The binder covers a mostly helical surface on an Asp23 family protein from Micrococcus terreus, where small and hydrophobic side chains lie between charged ones.

Target sequence: MTVTVDTPPLTSVDISSAWTTRMGRLARSASRAALVLPGVDAAEVQITGSPSAPVLHVDCAVRGADALDRVTERVTLSIVHSLEELIGVGFAERHITVRHVQLAC

Starting binder, a 63-residue minibinder: MSERERWKRALAELGFRSAEEFEDEDGDRRYRATRRDGSVSYFDYEFFDIYISNLAEQLEEAQ

The binder's second helix runs along the target's Arg25 to Val36 stretch, while its third strand meets target Ser82, Glu85 and Leu86. All structures here are modeled, and the effects on binding are estimates untested by experiment. Each round alters the best design so far, called the template.

## Round 1: Phe47Gln + Phe48Met

The sequence containing Phe47Gln + Phe48Met is predicted to bind far more loosely. In the template, Phe47 rests against target Ala33, Ala34 and Ser82, and Phe48 grazes Leu86. The variant has no reliable placement. Losing aromatic cover over this patch may be responsible, but the two substitutions cannot be separated.

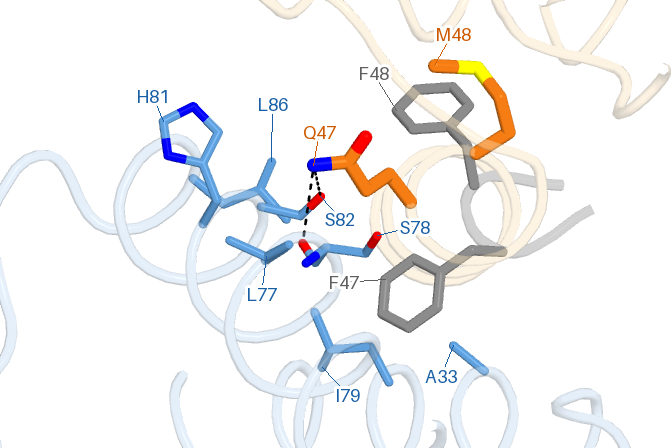
Phe47Gln + Phe48Met near target Ala33, Ser82 and Leu86, with old side chains gray, new ones orange and target residues blue. Here and below, any dashes link polar atoms that lie close in one sampled model; the description keeps to bonds found in a majority of the models.

## Round 2: Ser41Arg + Ile50Val

Judged against the template, the Ser41Arg + Ile50Val variant's predicted hold is firmer. Arg41 replaces serine's hydrogen bond to target Glu85 with a salt bridge. Val50 keeps isoleucine's contacts with target Arg32 and Ala33 and adds Val36. Elsewhere, binder Glu13 pairs with Arg25 and Phe48 settles against Leu86, while Phe47 leaves Ala34. Either substitution could supply the gain, and both enter the template.

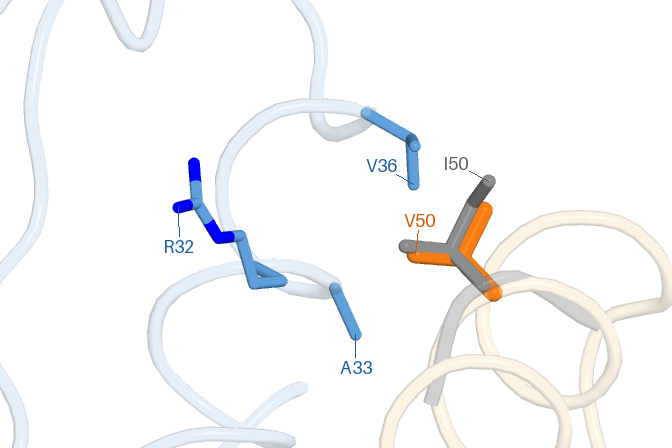
Ile50Val beside target Arg32, Ala33 and Val36.

## Round 3: Phe43Arg

The modeled grip of the Phe43Arg variant loosens sharply. The original ring lies across target Ser82, Glu85 and Leu86, whereas the arginine version cannot be placed with confidence. Despite the nearby glutamate, this spot seems to need a hydrophobic face more than a positive charge.

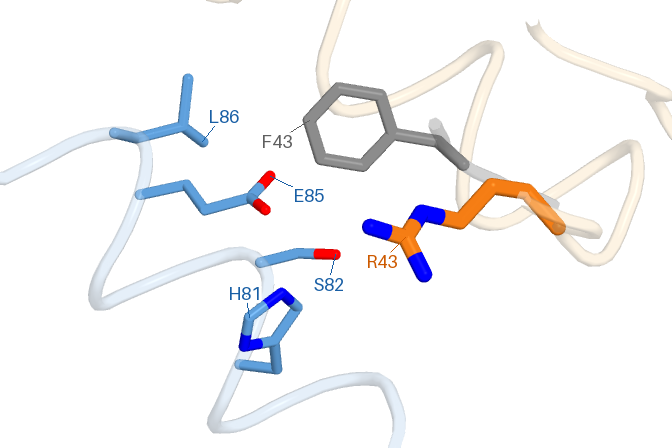
Phe43Arg among target Ser82, Glu85 and Leu86.

## Round 4: Phe47Trp + Phe48Met

With Phe47Trp + Phe48Met, the binder is expected to hold the target much less firmly. Phe47 touches target Ala33 and Ser82 and Phe48 touches Leu86, but the variant yields no dependable complex. Tryptophan may fit poorly, or Phe48Met, shared with round 1, may account for both losses.

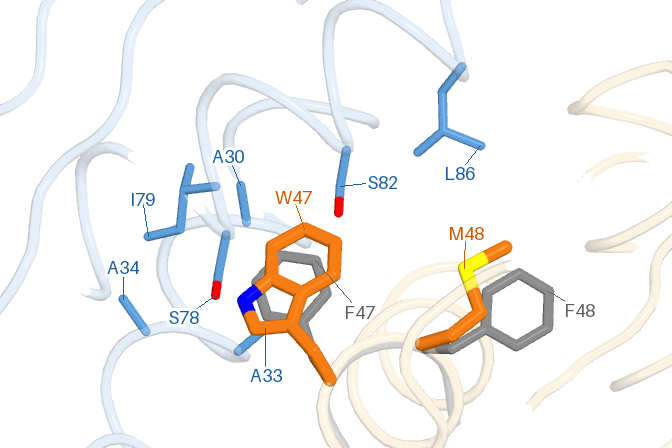
Phe47Trp + Phe48Met near target Ala33, Ser82 and Leu86.

## Round 5: Leu14Phe + Phe48Tyr

The sequence containing Leu14Phe + Phe48Tyr binds far more loosely in the prediction. The original residues make hydrophobic contacts with target Leu26 and Leu86, respectively, and after the change the binder's position is uncertain. Extra bulk at 14 or a hydroxyl at 48 could disturb that fit.

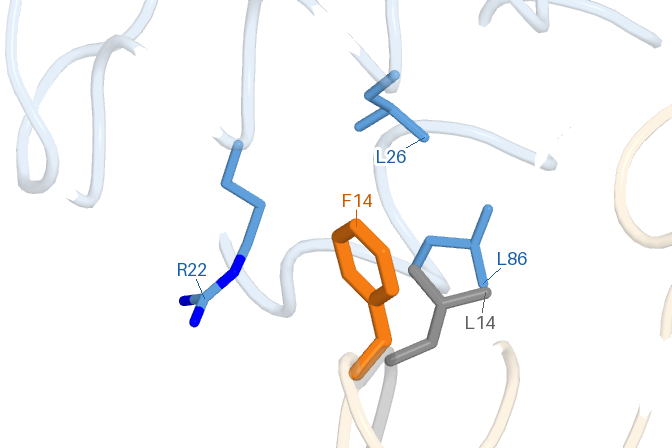
Leu14Phe with target Arg22, Leu26 and Leu86.

## Round 6: Asn54Asp

Against the template, the Asn54Asp variant's computed hold is firmer. Aspartate keeps asparagine's hydrogen bond to target Ser29 and its contacts with Ser29 and Arg32, and adds salt bridges to Arg28 and Arg32. Binder Glu61 also pairs with Arg28. Placing a negative charge between arginines with almost no change in shape probably explains the gain. Asp54 is carried forward.

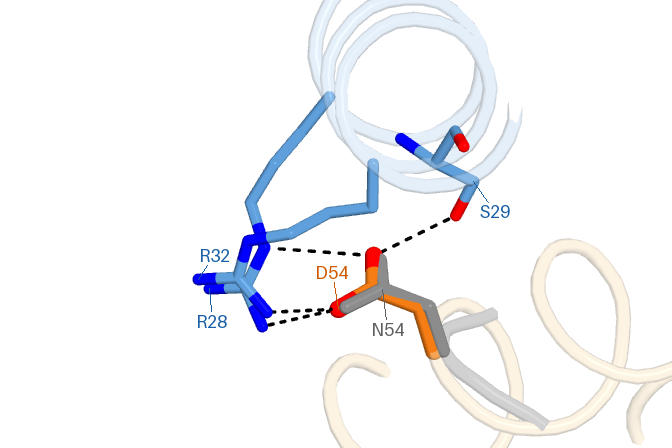
Asn54Asp beside target Arg28, Ser29 and Arg32.

## Round 7: Phe43Tyr + Leu55Tyr

The predicted grip of the Phe43Tyr + Leu55Tyr variant loosens. Position 43 keeps target Leu86 but trades Glu85 for Ser82. Position 55 gives up Leu26 and a backbone hydrogen bond to Ser29, touching Arg25 instead.

The whole binder shifts: its Asp44 reaches target Arg74 and Ser78, while its Glu13 and Leu14 lose Arg22 and Leu26. The new contacts apparently fail to compensate, though neither tyrosine can be singled out.

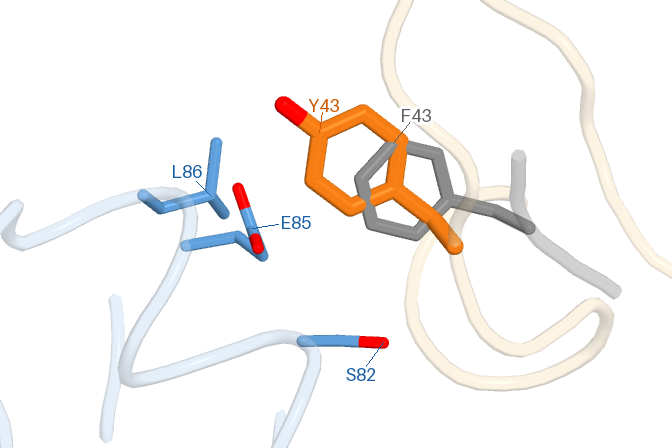
Phe43Tyr with target Ser82, Glu85 and Leu86.

## Round 8: Arg41Gln + Asp54Gln

With Arg41Gln + Asp54Gln, the binder is predicted to hold on far less firmly. Neutral glutamines cannot reproduce the salt bridges from Arg41 to target Glu85 or from Asp54 to Arg28 and Arg32, and no trustworthy arrangement emerges. Lost charge pairing is a likely cause, with each position's share unknown.

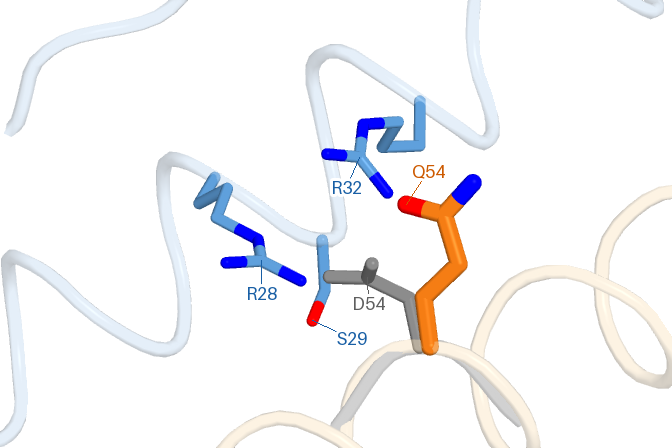
Asp54Gln, with the variant laid onto the earlier design's pose, near target Arg28, Ser29 and Arg32.

## Round 9: Asp54Ala

The sequence containing Asp54Ala is expected to bind more loosely. Alanine still touches target Ser29 and Arg32, but aspartate's hydrogen bond and salt bridges disappear, as does binder Glu61's pairing with Arg28. Binder Gln58 gains a hydrogen bond to Arg28, seemingly too little to replace them.

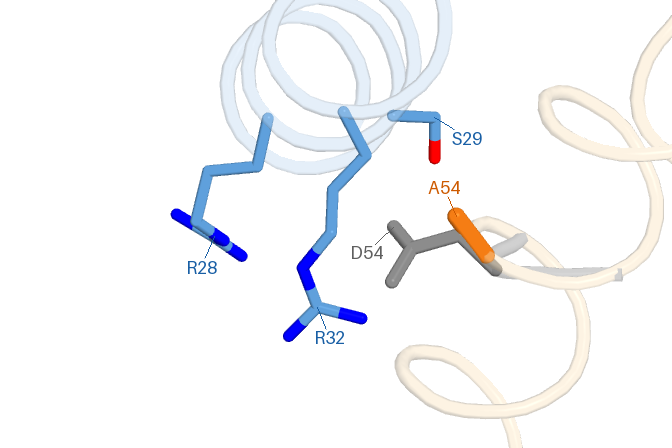
Asp54Ala facing target Arg28, Ser29 and Arg32.

## Round 10: Tyr51Glu

Compared with the template, the Tyr51Glu variant's modeled hold is much looser. Tyr51 nestles among target Leu26, Ser29, Ala30, Ala33, Leu83 and Leu86 and hydrogen bonds to the Leu26 backbone. With glutamate there is no convincing docking, plausibly because burying a charge in this largely nonpolar hollow is costly.

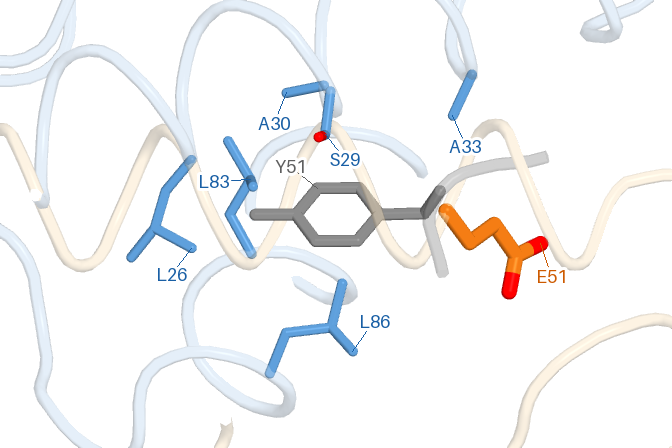
Tyr51Glu, with the variant laid onto the earlier design's pose, among target Leu26, Ala30, Ala33 and Leu86.

## Round 11: Tyr51Val

The computed grip of the Tyr51Val variant tightens greatly. Valine retains only target Ser29 and Leu86 from tyrosine's contacts and has no hydrogen bond to Leu26. Binder Glu13 gains contact with Arg22, but Val50 leaves Val36, and Asp54 and Glu61 lose their salt bridges to Arg28.

These contacts do not explain the gain. Perhaps a compact nonpolar side chain lets the helices sit together more comfortably, without glutamate's buried charge. Val51 joins the template.

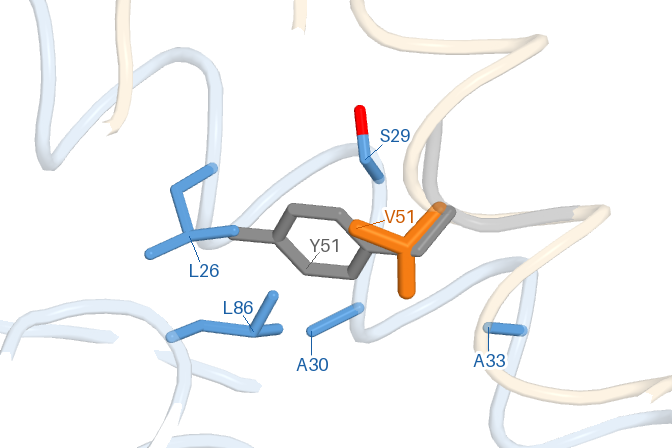
Tyr51Val, with the old binder laid onto the new pose, near target Leu26, Ser29 and Leu86.

## Round 12: Phe16Gly

With Phe16Gly, the binder is predicted to hold the target much less firmly. Phe16 reaches from a loop to target Leu86, while glycine makes no lasting contact. Removing the ring probably costs hydrophobic burial and may also make the loop more flexible.

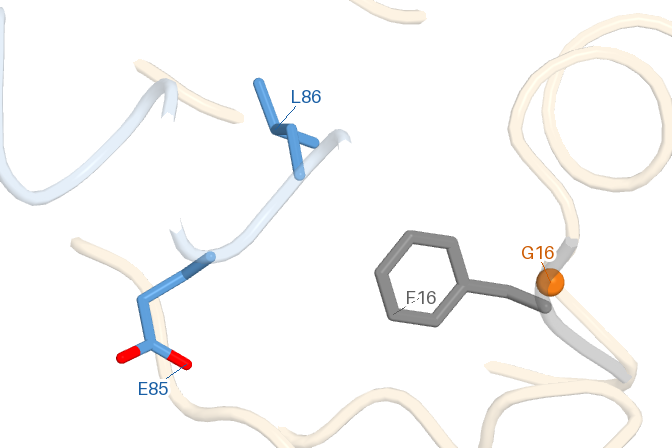
Phe16Gly near target Glu85 and Leu86.

## Round 13: Arg4His

The sequence containing Arg4His binds with about the same predicted tightness. Arg4, in the first helix, touches target Val3, and histidine does not maintain that contact, which suggests it contributes little. The template keeps arginine.

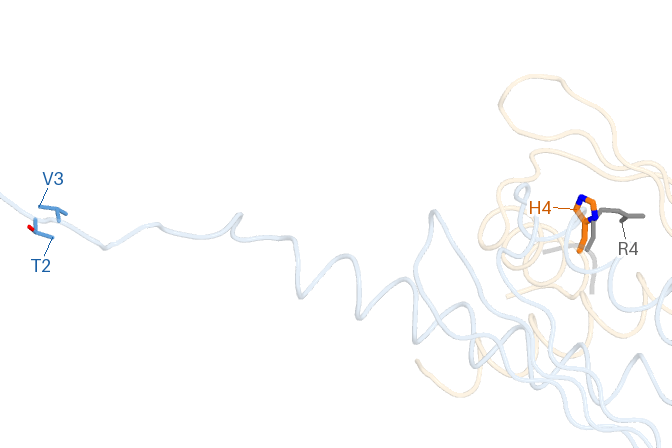
Arg4His near target Thr2 and Val3.

## Round 14: Ser39Glu

Judged against the template, the Ser39Glu variant's expected hold is neither appreciably firmer nor looser. Neither residue at this third-strand position consistently touches the target, so the added charge presumably has no partner there. Ser39 stays.

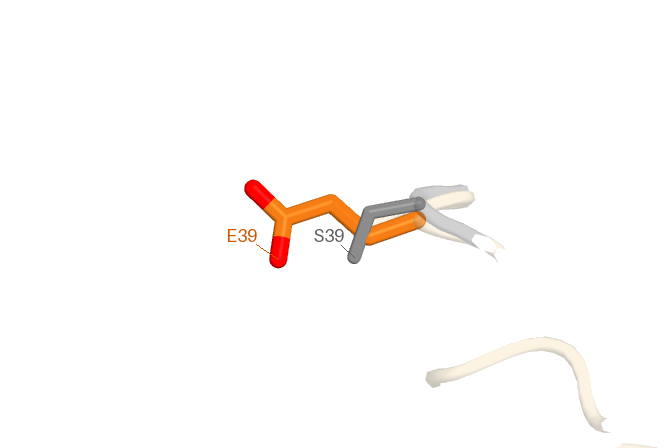
Ser39Glu, with no target residue close enough to be drawn.

## Round 15: Asp54Thr

The modeled grip of the Asp54Thr variant loosens. Threonine stays against target Ser29 and Arg32 but loses the hydrogen bond to the former and the salt bridge to the latter. As with alanine, binder Gln58 picks up a hydrogen bond to Arg28. A hydroxyl appears to be a poor stand-in for the carboxylate.

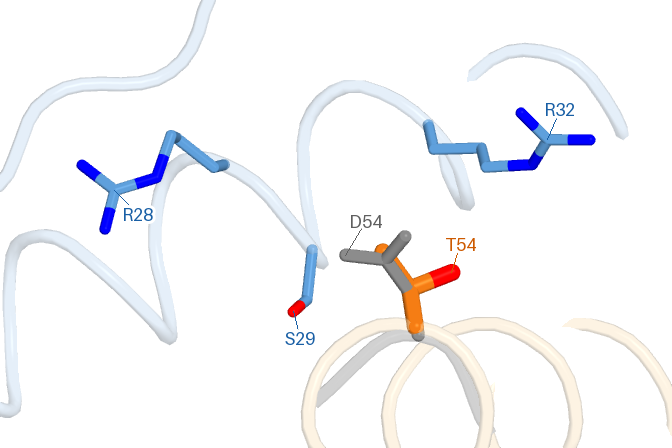
Asp54Thr beside target Arg28, Ser29 and Arg32.

## Round 16: Glu20His

With Glu20His, the binder is predicted to hold the target about as firmly. Glu20, in the first strand, rests against target Thr2, whereas histidine has no persistent partner. That contact looks dispensable, and the template is unchanged.

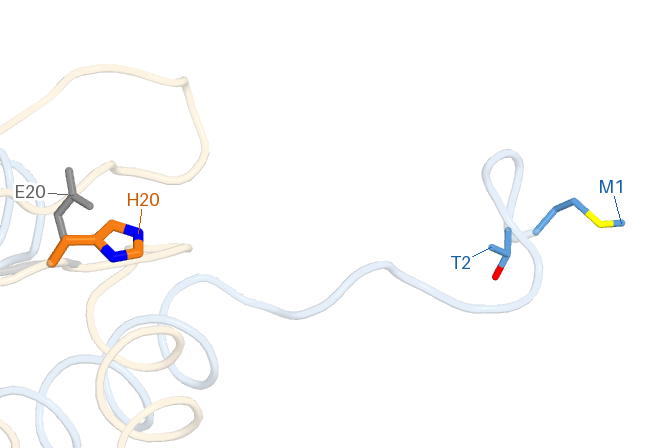
Glu20His near target Met1 and Thr2.

## What the target wants

The best design carries Ser41Arg + Ile50Val + Tyr51Val + Asn54Asp and is predicted to bind far better than the starting binder.

Final sequence: MSERERWKRALAELGFRSAEEFEDEDGDRRYRATRRDGSVRYFDYEFFDVVISDLAEQLEEAQ

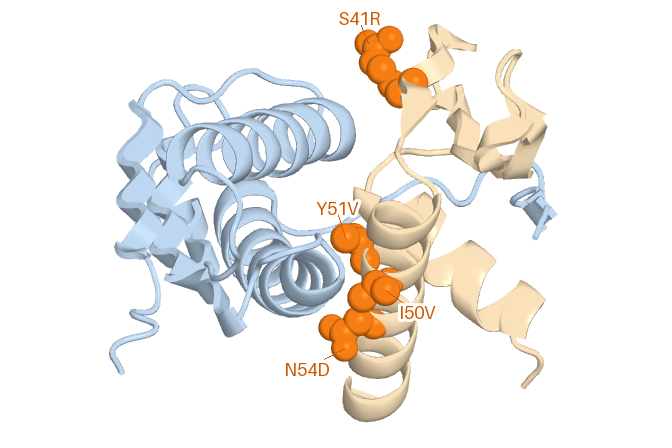
The final complex, with the target pale blue, the binder pale orange and side chains that differ from the start as orange spheres.

The predictions favor hydrophobic cover around target Leu86, Ser82 and Ala33. At binder position 51 that means compact valine, which beats tyrosine despite touching less. Phenylalanine is favored at 16 and 43, and is the safer choice at 47 and 48, although those two were never changed alone. The same caveat applies to Leu14, Val50 and Leu55.

Around this patch, the models favor complementary charges. Aspartate at 54, facing target Ser29 and Arg32, outperforms asparagine, alanine and threonine. Arginine at 41 pairs with target Glu85, though its separate contribution is unresolved.

In the final model, binder Arg17 and Ala19 also form backbone hydrogen bonds with target Val5 and Val3, a pairing no round probes directly. Positions 4, 20 and 39 tolerate the substitutions tried. The predictions argue against arginine at 43, glutamate at 51, stripping the ring from 16 and neutralizing 54.